# Editing a helical minibinder against a head-to-tail stopper

A phenylalanine sits on a loop at one edge of this site, next to strands that mix arginines with small hydrophobic residues. The target was the head-to-tail stopper from Streptosporangiaceae, possibly just one domain of it, and the binder was a 64-residue helical minibinder. Every structure and outcome here came from a model's prediction, not from an experiment.

Target sequence: MAVIGATLTLGVRRRRAGVDAHGTPVAGVLGEAGEWMPGRIVRRPDVDGDVETGPGGWVLAVDASWWPVAAGDQVVEQGGAGRVWTVVRASHRPSDFDPSIDYVRMEASLAE

Starting binder: SYKGATMEDLIKLLIEAYFEVKGSPEFPYIKVAFWTAIEMLEAGYSVEQTYKDVYEIVEATRNM

Co-folded model of the target and the binder:
């Protein structure tokens, strides 16, 4: 079994909280995809089906400069299949070696 | 070259690649190699399989 992942270029759409005309909180509007950088699919449900991937079925990684990332934000693949994921849960992963390799680990579901 | 890879081999590969590209436009891609190693080992993949995947990322970066 080969666990082969290409390095992808990923961008983030950040969800912004909003209110309606009555001041009632509503689901936020996603911003434009930005903050593009190299990232990776570290787990895929249809290739790594025997390995638990957590909520959403996918795990993605990008540089810690995206942190914080919130549930409901989206990750966009530049080029290729043009996949979009919705973040279910994200965590900051610090390194004991060098902070420059800290990353954001995102458990996500494929949206399109 | 992948067969029989040890944890020491994996660490050496990553550290050498890190210092080779630190401060260059390729550095963001070597960070991906580190993340891949961490995530694979935590998932329970063998050191040999992890080394193979990481080596491919490092070599792809060198050929950019």
């Amino acid at each position: 079994m080969a666990v082969i992942g290409a390095t992808l270029t990923l961008g983030v759409r950040r969800r912004r909280a909003g209110v309606d005309a009555h001041g009632t909180p509503v689901a936020g509007v996603l911003g434009e995809a930005g903050e593009w950088m190299p990232g990776r699919i570290v787990r895929r449900p249809d290739v790594d089906g025997d390995v638990e991937t957590g909520p959403g079925g996918w795990v993605l990684a990008v540089d810690a400069s995206w942190w914080p990332v919130a549930a409901g934000d989206q990750v966009v693949e530049q080029g290729g299949a043009g996949r979009v994921w919705t973040v279910v849960r994200a965590s900051h992963r610090p390194s004991d070696f060098d902070p420059s390799i800290d990353y954001v680990r995102m458990e996500a579901s494929l949206a399109e | 070259s992948y067969k029989g890879a040890t944890m020491e081999d994996l660490i050496k590969l990553l550290i050498e690649a890190y210092f080779e590209v630190k401060g260059s436009p390729e550095f963001p891609y070597i960070k991906v190699a580190f993340w891949t190693a961490i995530e694979m080992l935590e998932a329970g993949y063998s050191v040999e399989q992890t080394y193979k995947d990481v080596y491919e990322i490092v070599e792809a970066t060198r050929n950019m």

At the start, binder helix 2 lay across the target's strands, helix 1 reached the loop bearing target F97, and helix 3 approached target V3 and R40. A script chose the edits, all in the binder. Each mutant was built from, and compared with, the incumbent, the best design up to that point.

## 1. Y29->L and E39->D

For Y29->L with E39->D, the model expected binding to fall steeply. Both sat on helix 2, where Y29 had rested against target T7 and P38, and E39 had formed salt bridges to target R93 and R105 and a hydrogen bond to Y103. Aspartate keeps the charge but may have been too short, though the lost aromatic ring could also have mattered. The mutant could not be placed reliably, and the starting design remained the incumbent.

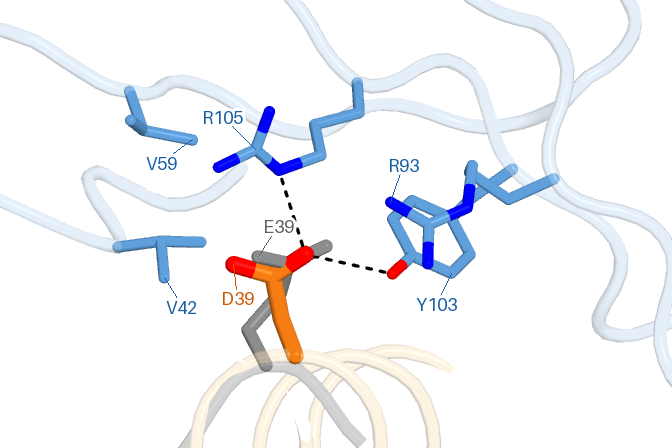
E39->D near target R93, Y103 and R105, with the old side chain gray, the new one orange and target residues blue. Here and below, any dashes link polar atoms that lie close in one sampled model; the text follows the consensus of the predictions, so the two can differ.

## 2. V32->I and E42->I

When it came to V32->I with E42->I, predicted binding got worse. On helix 2, I32 kept target P38 and R40 but traded T7 for G39. I42 only grazed target R93, with which the glutamate had formed a salt bridge. Losing that charge pair was a plausible cause, and neither edit was kept.

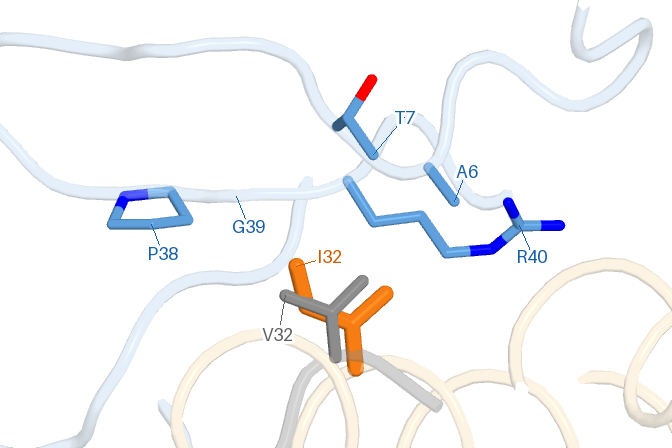
V32->I beside target T7, P38, G39 and R40.

## 3. K31->S, M40->F and D53->M

K31->S, M40->F and D53->M together were expected to weaken the complex greatly. K31, on helix 2, had paired with target D63 and leaned on I101; serine, short and neutral, gave up the salt bridge. Binder M40 and D53, on helices 2 and 3, had both touched target V3, and their replacements made only glancing contacts. The extra hydrophobic surface apparently found little to bury against, and the incumbent stayed.

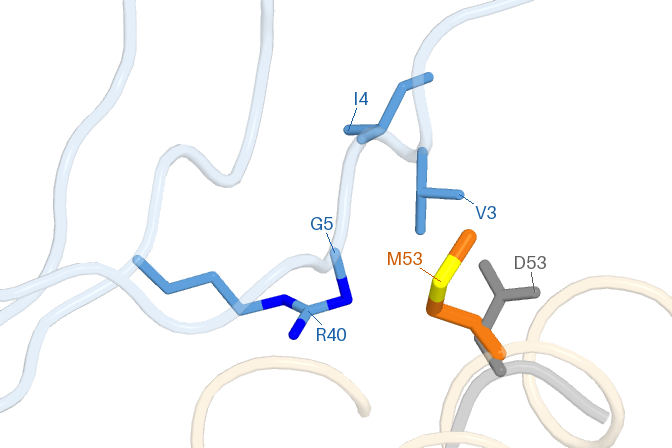
D53->M with target V3, I4 and R40.

## 4. Y18->R, W35->V and E56->Y

The script tried Y18->R, W35->V and E56->Y; binding dropped sharply, per the model. W35, in the middle of helix 2, had covered target A61, V62, D63 and Y103 and hydrogen-bonded to the I101 backbone, a job valine has neither the size nor the side-chain donor for. Y18, on helix 1, had engaged target F97 and D98, while E56, on helix 3, was peripheral. No dependable binding mode emerged, and the mutant was discarded.

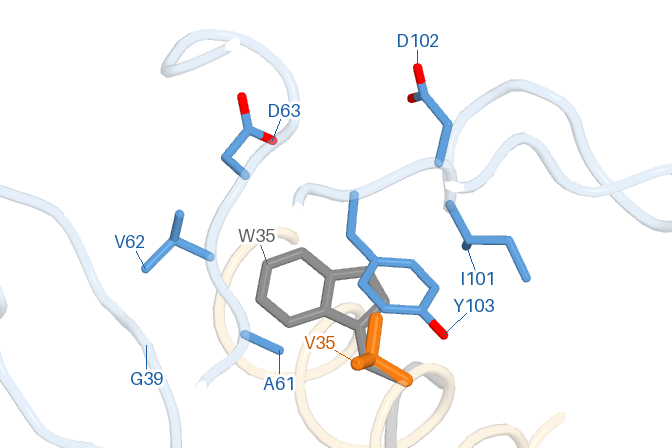
W35->V among target A61, V62, D63, I101 and Y103.

## 5. Y18->E and F34->L

The binder received Y18->E and F34->L, and the predicted outcome was a large decline. Y18 and F34, from helices 1 and 2, had both pressed against target F97. The edits removed those rings and put a negative charge where Y18 had hydrogen-bonded to target D98, which might have been repulsive. The model could not settle on an arrangement, and neither edit was retained.

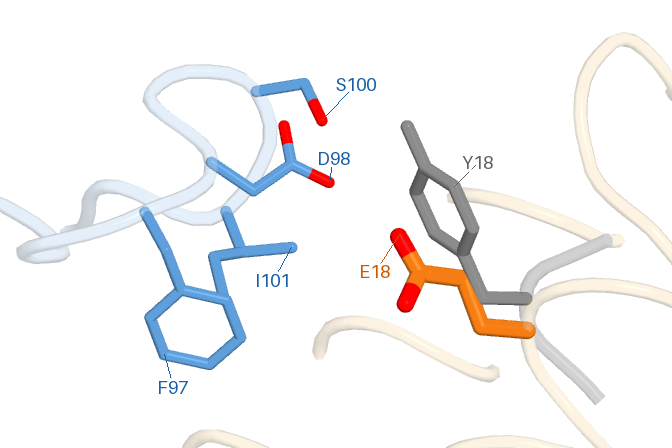
Y18->E by target F97 and D98.

## 6. Y18->I and E56->N

For Y18->I with E56->N, the model expected binding to fall. I18 touched target I101 but lost the tyrosine's hold on F97 and D98, and N56 stayed marginal. Binder K31 gained a hydrogen bond to the target S100 backbone, while D53 left target V3. Hydrophobicity alone seemed a poor substitute for a ring and hydroxyl, and the incumbent stood.

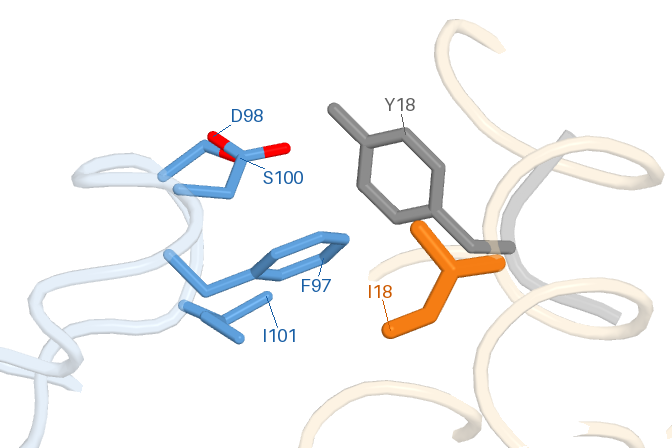
Y18->I with target F97, D98 and I101.

## 7. F27->M and T36->I

With F27->M and T36->I, both on helix 2, predicted binding got worse. M27 only brushed target S100, where the phenylalanine had rested. I36 lay against target R40 and V42 but could not make threonine's hydrogen bond to R40. Contacts with target P38, D98 and Y103 also thinned, perhaps outweighing new ones from binder K31 to target S100. Both edits were dropped.

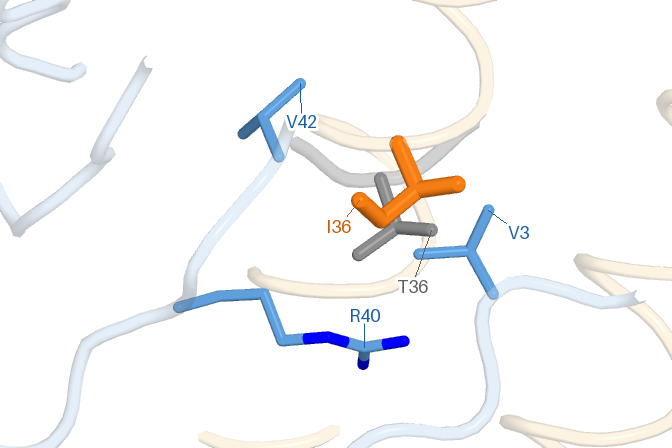
T36->I beside target R40 and V42.

## 8. K31->P, A43->S and E56->R

K31->P, A43->S and E56->R were expected to weaken the complex severely. P31 still touched target I101, but the salt bridge to D63 was gone, and proline can distort a helix. S43, late in helix 2, gained a hydrogen bond to target R43, while binder E39 lost its backbone hydrogen bond with that arginine. R56 hardly reached target I4. The proline was the likeliest culprit, and nothing was carried forward.

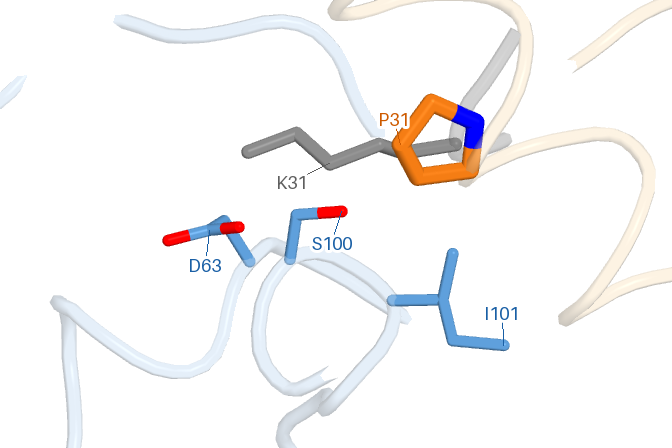
K31->P near target D63, S100 and I101.

## 9. V32->L, I38->V and E39->T

Next came V32->L, I38->V and E39->T; binding dropped steeply, per the model. Along helix 2, L32 kept only target T7, V38 still met Y103, and T39 lay against V42, V59 and A61 without the glutamate's salt bridges. The binder shifted: its E42 reached target R105, while its P28 and Y29 came away from target P38. Losing the charged anchor may have let it slide. The incumbent remained.

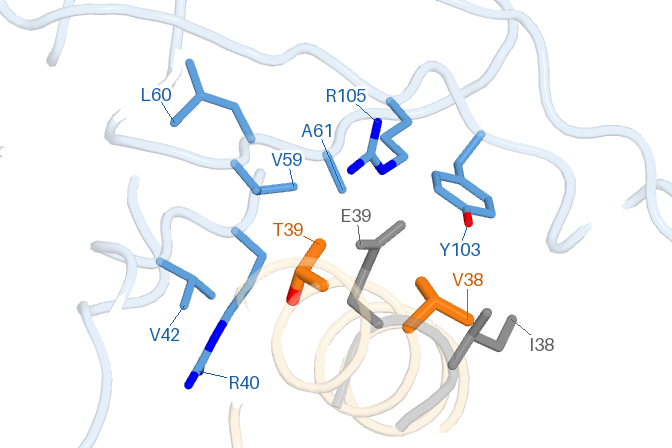
E39->T and I38->V with target V42, V59, A61, Y103 and R105.

## 10. W35->V and M40->K

The edits were W35->V and M40->K, and the predicted outcome was a large decline. Helix 2 lost the indole that had spanned target A61 to D63, and a charge replaced the methionine beside target V3. As with the earlier W35->V mutant, no trustworthy placement resulted, which implicated the tryptophan without isolating it. The mutant was set aside.

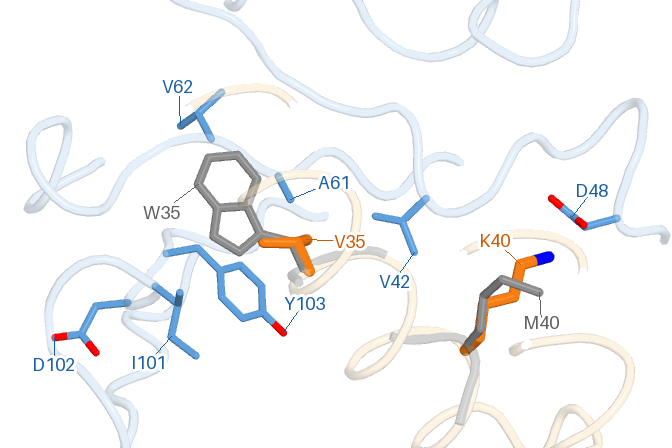
W35->V and M40->K with target V42, A61, V62, I101 and Y103.

## 11. V32->A, Q49->E and D53->E

For V32->A, Q49->E and D53->E, the model expected binding to hold roughly level. A32 kept target R40 but lost T7 and P38. On helix 3, E49 gave up a faint contact with target M1, and the longer E53 exchanged target V3 for a salt bridge to R40. Gain and loss may have cancelled, and the incumbent was retained.

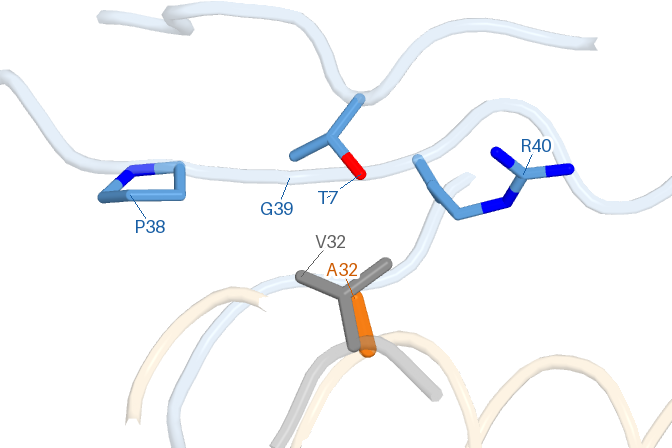
V32->A beside target T7, P38 and R40.

## 12. E39->Q and E42->D

When it came to E39->Q with E42->D, predicted binding got much worse, and the model found no convincing complex. Glutamine has glutamate's length but no charge to offer target R93 and R105, and aspartate shortened the neighbouring acid that had paired with R93. This basic patch seemed to need both charge and reach. Neither edit survived.

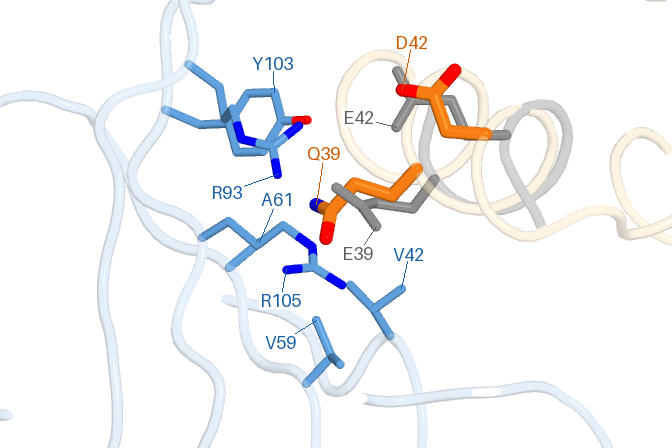
E39->Q and E42->D facing target R93, Y103 and R105.

## 13. V32->A and D53->E

V32->A with D53->E was expected to leave the complex essentially unchanged. A32 again kept only target R40, while E53 formed a salt bridge with that arginine and touched I4. Binder M40 also reached target I4, and binder I38 lost target Y103. The similar outcome with and without Q49->E suggested that position 49 mattered little. The incumbent stayed.

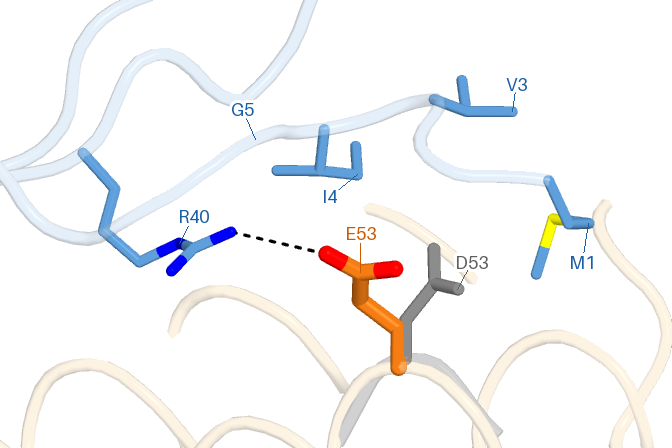
D53->E with target V3, I4 and R40.

## 14. P28->T and Y45->M

The script tried P28->T with Y45->M; binding dropped, per the model. T28, early in helix 2, kept the contact with target P38. In the loop after that helix, Y45 had hydrogen-bonded to target D48 and rested on V51, whereas methionine, lacking a hydroxyl, merely skimmed V51. A new salt bridge from binder E39 to target R43 apparently did not compensate, and the edits were dropped.

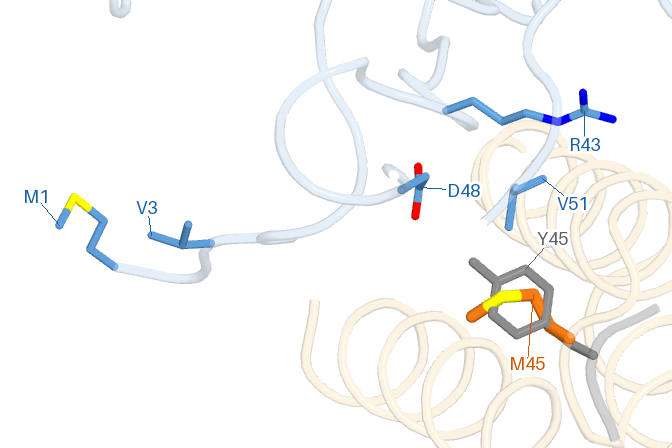
Y45->M near target R43, D48 and V51.

## 15. V32->L and F34->H

The binder received V32->L and F34->H, and the predicted outcome was a decline. L32 added target G39 to the valine's contacts, while the smaller, more polar H34 kept I101 but lost F97. Elsewhere, binder P28 left target P38, and binder E39 swapped its backbone hydrogen bond with target R43 for a salt bridge. Uncovering F97 or crowding at position 32 could have explained the result. The incumbent stood.

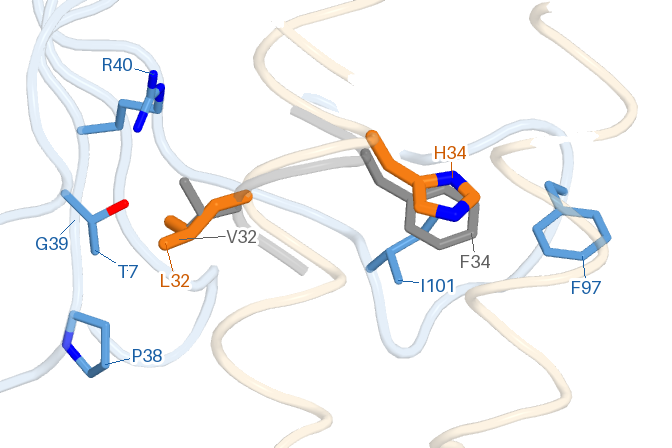
V32->L and F34->H with target T7, P38, R40, F97 and I101.

## 16. I15->H and D53->E

For I15->H with D53->E, the model expected binding to rise. H15, on helix 1, lay against target F97 as the isoleucine had, now offering a ring. E53 again left target V3 for a salt bridge to R40. That bridge was an attractive explanation, but it had brought no net gain alongside V32->A, and neither edit was tested alone. This mutant became the incumbent.

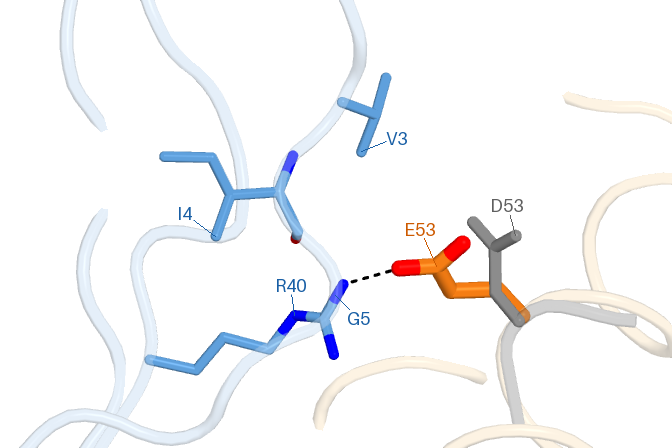
D53->E beside target V3 and R40.

## 17. E39->M, E42->V and A43->S

With E39->M, E42->V and A43->S, predicted binding got far worse, and the binder had no well-defined position. Hydrophobic side chains replaced the helix 2 glutamates facing target R93 and R105, probably leaving those arginines without partners. Binder A43 had been only loosely in touch with target R43 and V51. The incumbent kept its place.

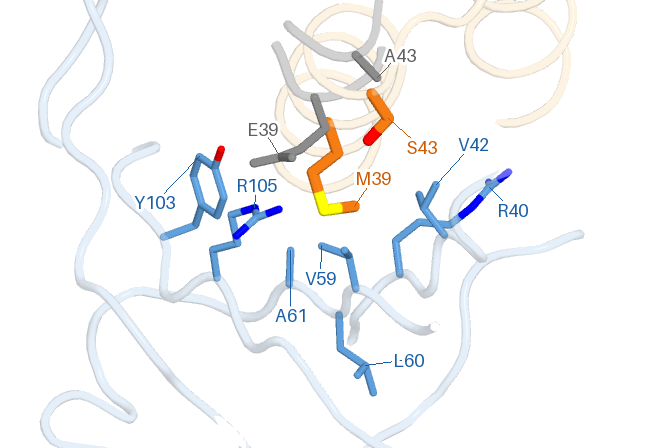
E39->M and A43->S with target V42, Y103 and R105.

## 18. A5->V, T36->Q and I38->V

A5->V, T36->Q and I38->V were expected to strengthen the complex. In the incumbent, T36 had touched target R40 without the hydrogen bond seen at the start; the longer glutamine made one. V38 kept the contact with target Y103, and position 5, in the binder's opening loop, had no steady target contact before or after. The hydrogen bond was a plausible but unisolated cause. All three edits were carried forward.

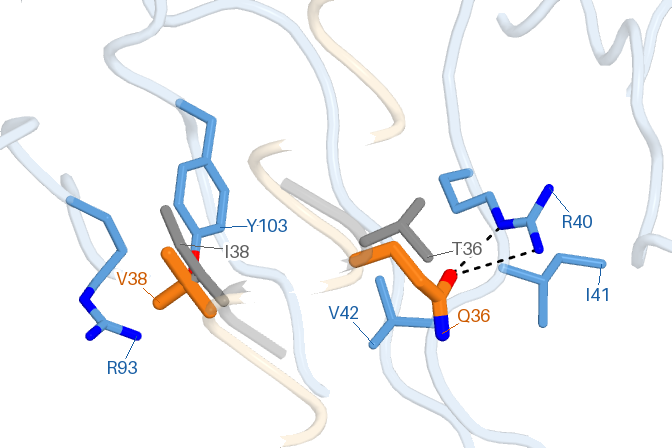
T36->Q and I38->V with target R40, V42 and Y103.

## The resulting design

The best design carried A5->V, I15->H, T36->Q, I38->V and D53->E. It was predicted to bind far better than the starting design, with a confidently modelled interface.

Final binder: SYKGVTMEDLIKLLHEAYFEVKGSPEFPYIKVAFWQAVEMLEAGYSVEQTYKEVYEIVEATRNM

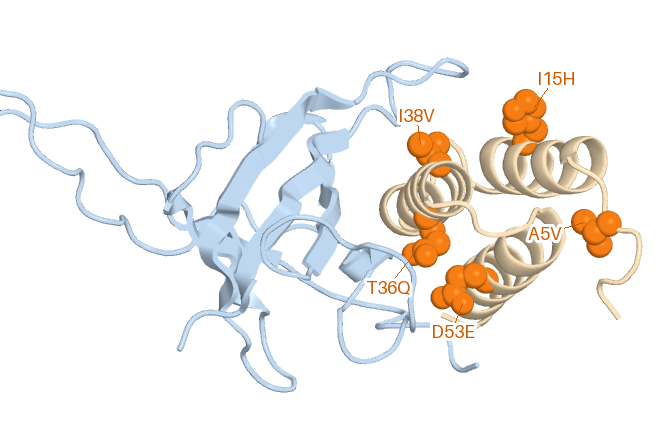
The whole final complex, with the target pale blue, the binder pale orange and side chains that differ from the start as orange spheres.

## What this target wants

No edit was tested singly, so these preferences are inferences. At the centre, the predictions favored tryptophan at binder position 35, covering target A61 to D63 and Y103, and glutamate at 39, reaching target R43, R93 and R105. Every mutant that altered either fared far worse. Binder E42 and K31 added salt bridges to target R93 and D63.

Around target F97, the predictions favored rings: binder Y18, with its hydrogen bond to target D98, and F34, joined by H15 and F19. At target R40 they favored long polar partners, binder Q36 and E53. Valine sufficed at binder position 38, and valine or possibly alanine suited 32.

The predictions argued against shortening or neutralizing the glutamates at 39 and 42, removing the aromatic side chains at 18, 34 and 35, and placing proline at 31. More tentatively, they disfavored enlarging position 32 or replacing binder Y45.